# Editing a nanobody against a Haloferacaceae metal-binding protein

Target, a metal-binding protein from Haloferacaceae: MKKNELVHYHALLKQVSTDFVERGIVTREEFAEYEELGISPVALRASRDQHEEAVLLLSEILSVAAGREAEERASEEPTAGESPSTDEHALTTW

Starting nanobody, numbered sequentially along the chain: DVQLQASGGGSVQAGGSLRLSCVASQNISIFRVVGWYRQVPGSQRERVALILGKVTFYAGSVEGRFTISRDNAKNSIYLQMNNLKPEDSAVYYCRALRGKFYWGQGTQVTVSS

In silico complex, binder last:
Amino acid sequence: MKKNELVHYHALLKQVSTDFVERGIVTREEFAEYEELGISPVALRASRDQHEEAVLLLSEILSVAAGREAEERASEEPTAGESPSTDEHALTTW
Amino acid sequence: DVQLQASGGGSVQAGGSLRLSCVASQNISIFRVVGWYRQVPGSQRERVALILGKVTFYAGSVEGRFTISRDNAKNSIYLQMNNLKPEDSAVYYCRALRGKFYWGQGTQVTVSS
Repeated sequence: MKKNELVHYHALLKQVSTDFVERGIVTREEFAEYEELGISPVALRASRDQHEEAVLLLSEILSVAAGREAEERASEEPTAGESPSTDEHALTTW
Repeated sequence: DVQLQASGGGSVQAGGSLRLSCVASQNISIFRVVGWYRQVPGSQRERVALILGKVTFYAGSVEGRFTISRDNAKNSIYLQMNNLKPEDSAVYYCRALRGKFYWGQGTQVTVSS
């Protein structure tokens, strides 16, 4: 992947991760691991490999958060009409 | 490049314990993210346990029963599995992340009812 593409993904993933911290979906401790890299998406001197490391770390943090959300949703009772607004288009009962 | 070798799988009765080991060919301390994944045939690999820097994560299905650890001096990552259940049966893979993913070969865990 080219550096300019990695810079784009890095900026996007940082923005999503920051929003998830504010929402409590990503923990402050998890995000602190990203911050300890010291690699900003707008850093003029960061290399391609530094951006790639940041992208992969943020992706892992978000993957962990998504897994927690999926487990939390599965632990809620699944048999109620939890998704009536989507049934009219998807024809799924979930 | 780093090579990972997973071992310690086997067959046990429900309620039993196993300890998985993953030995790196080189310095494991350079990896901020190390972990264990498992896969049942026909399903995607699922994350079981992860060390992300100083933070640990466990899948809800294994929390309280499994413990991930690393020993940088031995270049090793461990997964202690207690109170095993039949649904824990899978091929287990260790993984390390730095710049790219490094995967160990699988080790089979089979838990009988």

The structures and effects described here came from a prediction model, not from measurement, and may not reflect real binding.

## Step 1: L50V

The binder's L50, in CDR2, rested against target E60. The L50V variant's affinity was estimated to be higher than that of the starting design, so it became the parent.

V50 only grazed target E60 and V64. Binder L52 gained contact with target E30, and binder L97 with target L57, although some backbone hydrogen bonds were lost. The shorter side chain may have let its neighbours settle closer.

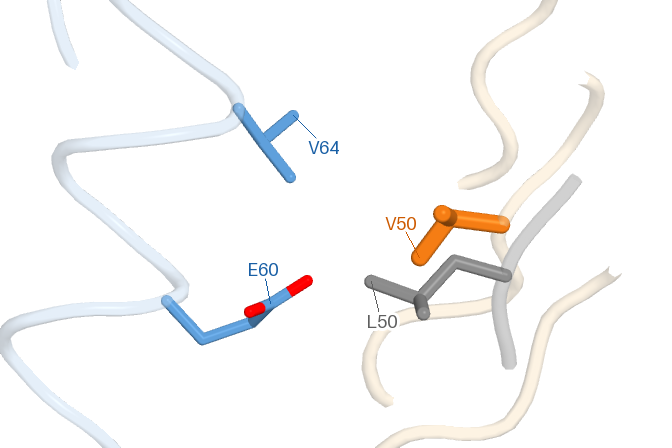
L50V beside target E60 and V64, with the old side chain gray, the new one orange and target residues blue. The close-ups each come from a single predicted structure, whose polar contacts are dashed; the text goes by what most predictions agree on, which may be fewer bonds.

## Step 2: F57V/L97I/G99Q

Binder F57 (CDR2) lay against target V64 and R68. In CDR3, L97 touched target L56 and L57, while G99 skimmed target E52, E53 and L56. The variant was predicted to outperform the parent, and all three edits were carried forward.

V57 kept target V64, I97 met target L56 and E60, and Q99 reached target D49. Binder K54 gained a salt bridge to target E36, and the backbone hydrogen bonds lost in step 1 returned. No single edit could be credited.

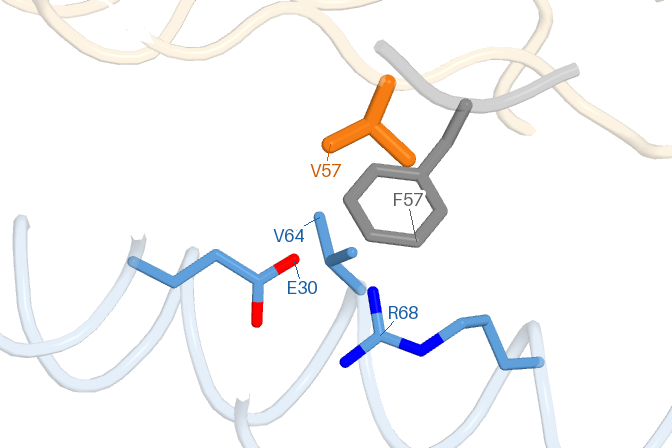
F57V with target E30, V64 and R68.

## Step 3: K54G

Binder K54, in CDR2, formed salt bridges with target E33 and E36, and its backbone hydrogen-bonded to E33. By the model's reckoning, K54G was a weaker binder than the parent.

Glycine kept the backbone bond but gave up the salt bridges, and binder V55 lost target E30. The positive side chain probably mattered on this acidic patch, though glycine may also have loosened the loop.

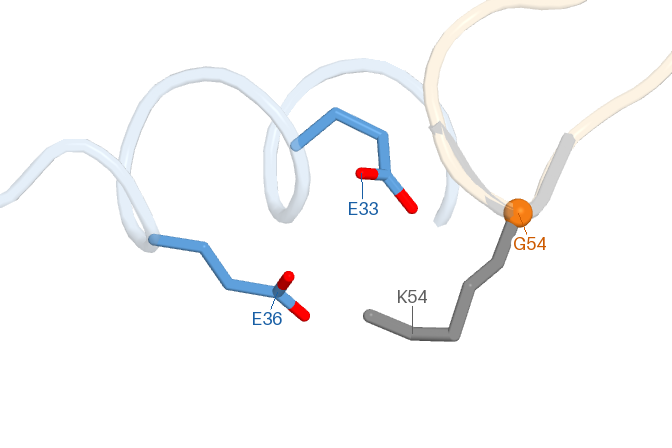
K54G with target E33 and E36.

## Step 4: G53L/I97V/K100R

Binder G53 (CDR2) brushed target E33, I97 sat against target L56 and E60, and K100 (CDR3) grazed target L56. Of the parent and this variant, the parent was the better predicted binder by far.

L53 pressed on target E33, V97 kept only L56, and R100 remained marginal. Binder R32 traded its salt bridges with target E33 and E36 for target E53, and binder Y37 lost its hydrogen bond to target E60. Bulk at position 53 may have displaced R32, but the edits were not separated.

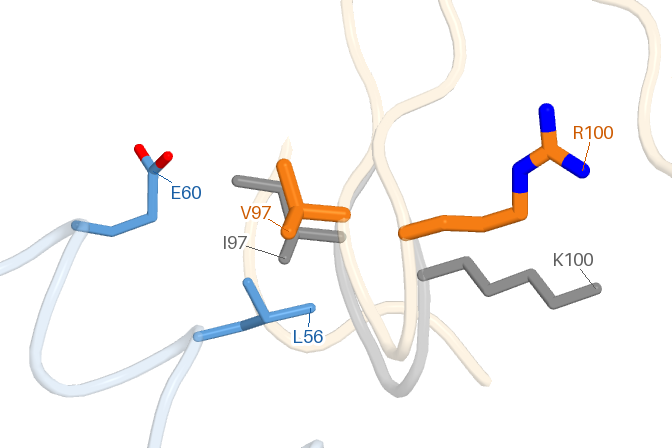
I97V and K100R with target L56 and E60.

## Step 5: K100L

Binder K100 had only a glancing contact with target L56. The K100L variant's affinity was estimated to be far below the parent's.

L100 just skimmed target E52 and L56, so the contacts did not explain the drop. Losing a positive charge near an acidic surface was one possibility.

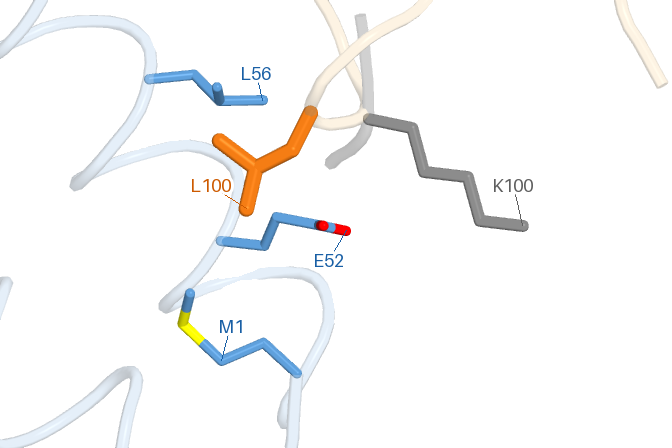
K100L with target M1, E52 and L56, the old binder laid onto the new pose.

## Step 6: R32E

Binder R32, in CDR1, formed salt bridges with target E33 and E36 and leaned on target L57. R32E was predicted to underperform the parent by a wide margin.

The model could no longer place the binder reliably. The likely cause was repulsion, since the edit put a carboxylate where arginine had paired with glutamates.

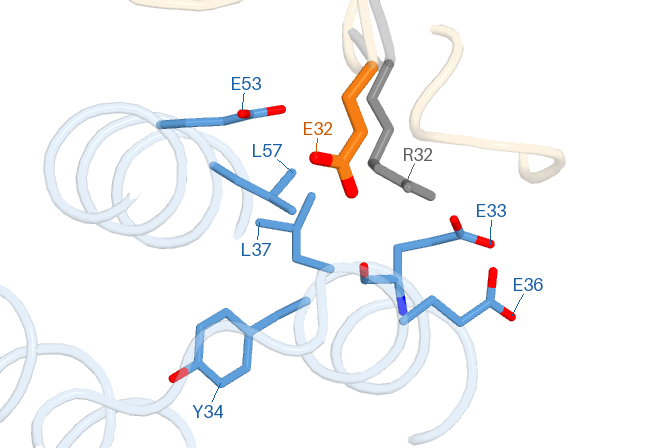
R32E laid onto the earlier pose, with target E33, Y34, E36, L37, E53 and L57.

## Step 7: V33I/G53T/I97V

Binder V33 (CDR1) touched target E60, G53 lightly met target E33, and I97 contacted target L56 and E60. The model rated the variant a much weaker binder than the parent.

The pose shifted. I33 reached target L57 as well as E60, T53 sat on target E33, and V97 had no stable partner. Binder R32 again left target E33 and E36 for E53. As in step 4, a larger residue at 53 came with I97V, so either could have been responsible.

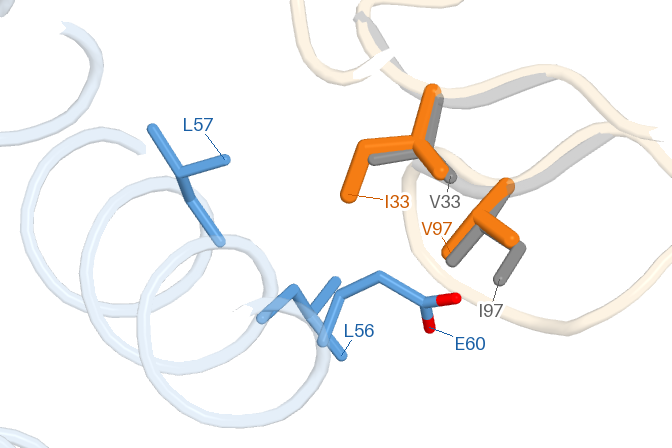
V33I and I97V with target L56, L57 and E60, the old binder laid onto the new pose.

## Step 8: V55S/R95N

Binder V55 (CDR2) covered target E29 and E30, and R95 (CDR3) formed a salt bridge with target E60. Between parent and variant, the prediction favored the parent.

S55 hardly reached its former partners, and N95 made no lasting contact. Binder K54 also lost its salt bridge to target E36. Reduced packing and the missing charge could each have contributed.

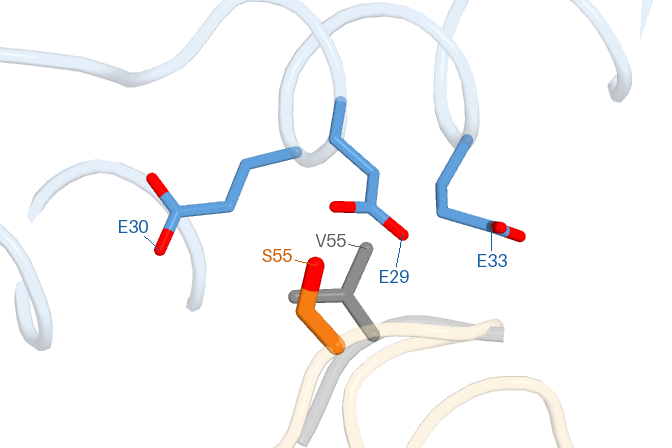
V55S with target E29, E30 and E33.

## Step 9: R32K/R95P

Binder R32 engaged target E33, E36 and L57, while R95 paired with target E60. The variant's estimated affinity fell far short of the parent's.

K32 preserved the arginine's partners, salt bridges included. P95 made no stable contact, and binder I97 lost target E60. Proline was the likelier culprit, because it removed a charge and could distort the strand leading into CDR3, but it was not tested alone.

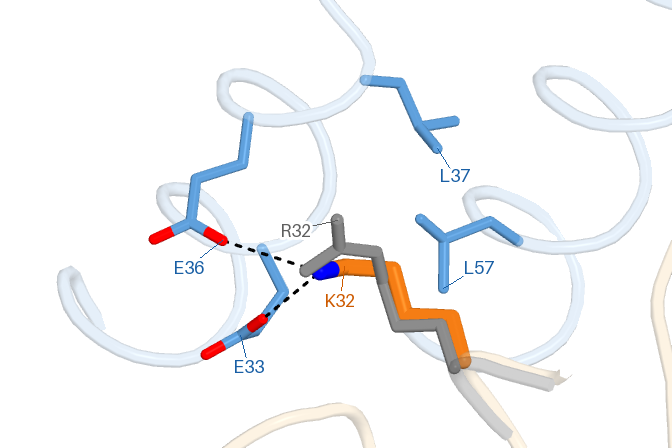
R32K with target E33, E36, L37 and L57, the old binder laid onto the new pose.

## Step 10: I97R/Q99G/F101V

In the binder's CDR3, I97 touched target L56 and E60, Q99 touched target D49, and F101 grazed target L56. The variant was predicted to perform much worse than the parent.

It docked differently, with R97 forming a salt bridge to target E33, the G99 backbone bonding to target E60, and V101 finding no steady partner. Losing the hydrophobic contact with target L56 may have helped dislodge the loop.

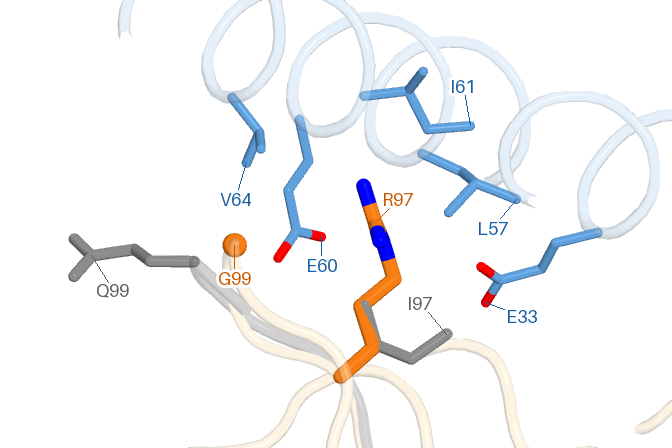
I97R and Q99G with target E33, L57, E60, I61 and V64, the old binder laid onto the new pose.

## Step 11: K54P/Q99L/F101I

Binder K54 bonded with target E33 and E36, Q99 rested on target D49, and F101 brushed target L56. By the model's reckoning, this was a far weaker binder than the parent.

P54 scarcely met target E33, L99 lay against target D49 and E53, and I101 had no consistent contact. Proline lacks both lysine's charge and a backbone NH, which plausibly cost the grip on E33 and E36, though the other edits may have contributed.

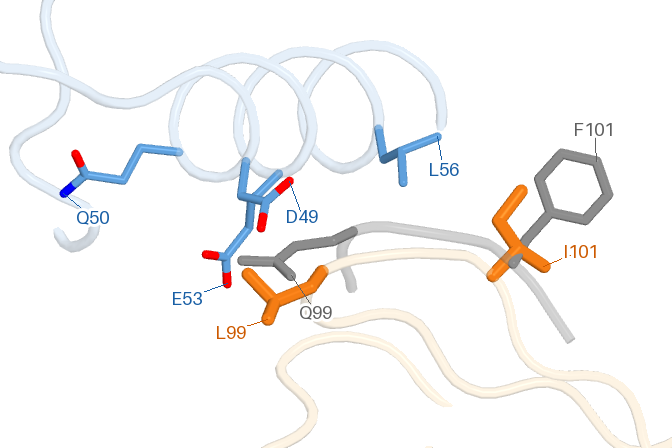
Q99L and F101I with target D49, Q50, E53 and L56.

## Step 12: L52K/R98Y/K100I

Binder L52 (CDR2) sat against target E60, R98 (CDR3) formed a salt bridge with target E53, and K100 skimmed target L56. Of the two designs, the parent was expected to bind far better.

No dependable binding pose emerged. The edits removed positive charges from CDR3 and put one into a hydrophobic position, and any of these changes could have hurt.

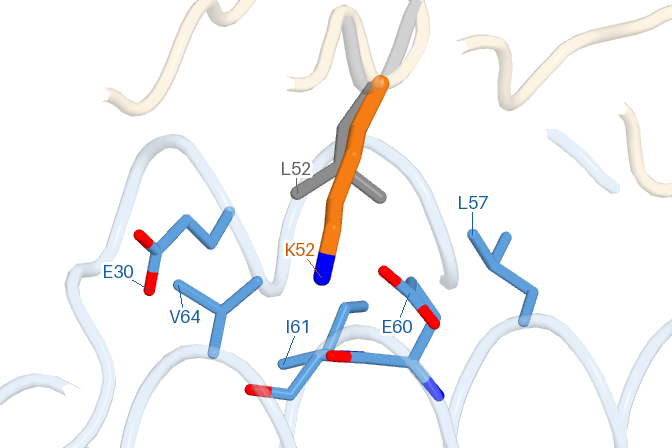
L52K laid onto the earlier pose, with target E30, L57, E60, I61 and V64.

## Step 13: Q99R

Binder Q99 lay against target D49. The Q99R variant's affinity was estimated to be close to that of the parent, which stayed in place.

R99 kept D49 and added a salt bridge to target E53. Binder R98 already paired with that glutamate, so another positive charge may have had little to offer.

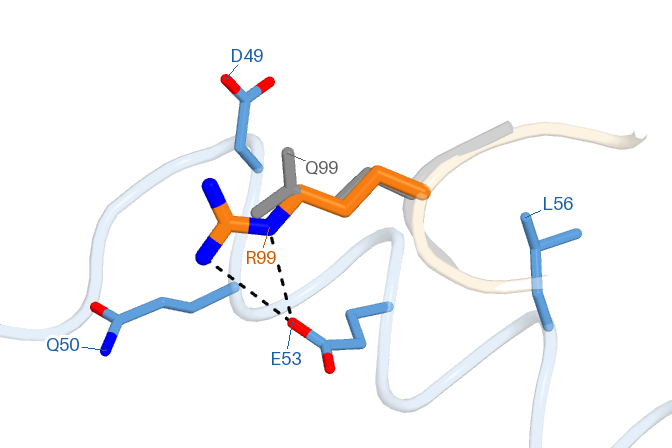
Q99R with target D49, Q50, E53 and L56.

## Step 14: L52K/R98Y

Binder L52 contacted target E60, and R98 paired with target E53. With K100 retained this time, the variant was predicted to underperform the parent badly.

Its placement was again uncertain, so K100I had not been necessary for the drop in step 12. Lysine may have fitted poorly near target L57 and I61, while tyrosine could not replace the salt bridge.

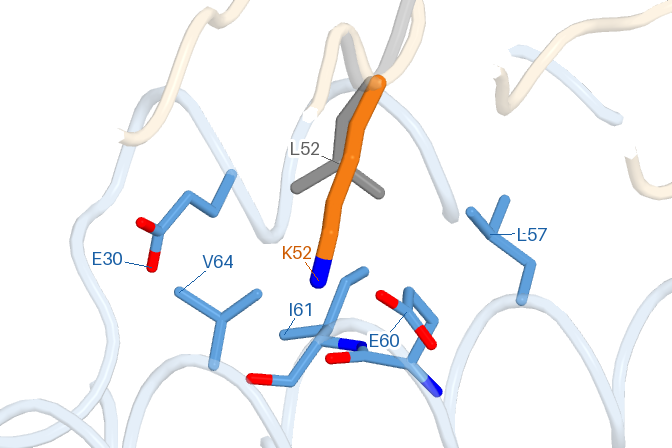
L52K laid onto the earlier pose, with target E30, L57, E60, I61 and V64.

## Step 15: R32H/L52V/G53Y

Binder R32 held target E33, E36 and L57, L52 touched target E60, and G53 grazed target E33. The model judged the variant a far weaker binder than the parent.

It settled on no reliable pose. Histidine is shorter than arginine and mostly neutral, valine reaches less far than leucine, and tyrosine may have crowded target E33. Their effects could not be separated.

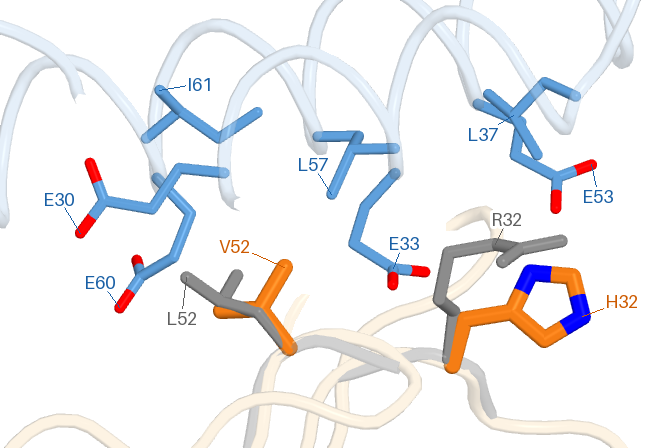
L52V and R32H laid onto the earlier pose, with target E30, E33, L37, E53, L57, E60 and I61.

## Step 16: R95N/K100L

Binder R95 formed a salt bridge with target E60, and K100 brushed target L56. The better predicted binder of the two was the parent.

N95 had no stable contact, L100 stayed peripheral, and binder R32 lost its salt bridge to target E36. Reduced positive charge fitted the decline, but did not explain why it was milder than with K100L alone.

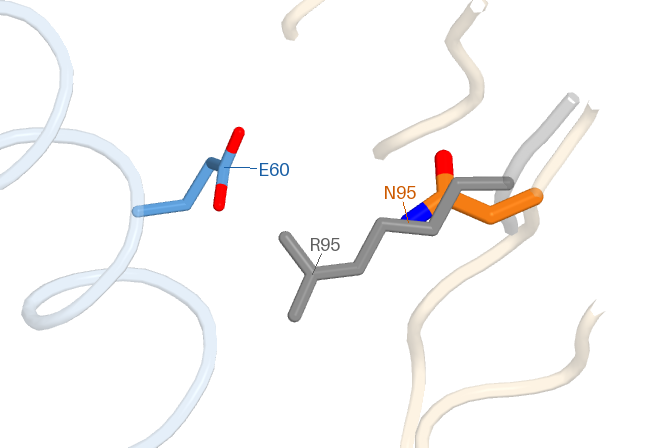
R95N with target E60.

## Step 17: V55I/F101I

Binder V55 rested on target E29 and E30, while F101 only skimmed target L56. The variant's affinity was estimated to exceed the parent's, and both edits were kept.

I55 retained E29 and E30, and I101 sat properly against L56, although binder I97 lost target E60. Closer hydrophobic packing probably helped, but neither edit was tested alone, and I101 had not made this contact in step 11.

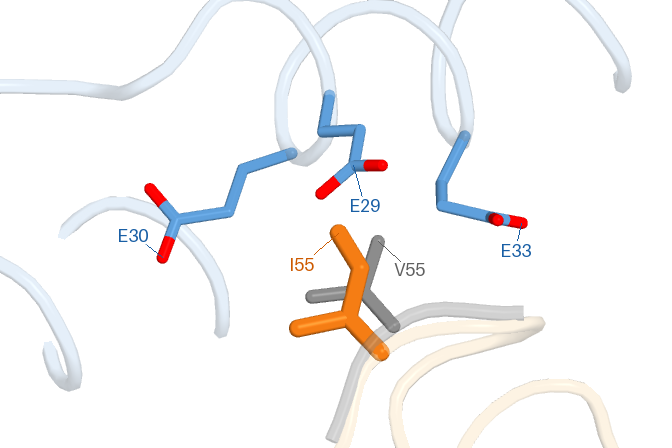
V55I with target E29, E30 and E33.

## What the target wants from a binder

The best design carried L50V/V55I/F57V/L97I/G99Q/F101I and was predicted to bind far better than the start, with a confidently modelled interface.

Final sequence: DVQLQASGGGSVQAGGSLRLSCVASQNISIFRVVGWYRQVPGSQRERVAVILGKITVYAGSVEGRFTISRDNAKNSIYLQMNNLKPEDSAVYYCRAIRQKIYWGQGTQVTVSS

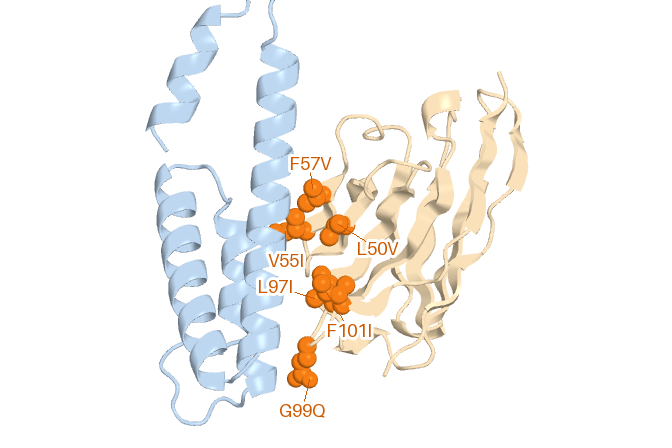
The final complex, with the target pale blue, the binder pale orange and side chains differing from the start as orange spheres.

The predictions favored positive side chains facing the acidic residues of the target's helices. Binder R32 paired with target E33 and E36, K54 with E36, R95 with E60, and R98 with E53. Framework R47, never edited, also engaged target E60, S63 and V64. Binder K100 seemed worth keeping despite its slight contact, whereas extra charge at 99 brought no clear gain.

Between the charges, the predictions favored aliphatic side chains: binder L52 against target E33, L57 and I61, I55 against E29 and E30, V57 against V64, and I97 and I101 against L56. At binder position 50, valine did better than leucine.

The clearest things to avoid were an acidic residue at binder position 32, glycine at 54 and leucine at 100. Enlarging G53, altering L52, R95 or R98, shortening I97 and introducing proline also accompanied weaker predicted binding, but only in combination with other edits, so those warnings were less certain.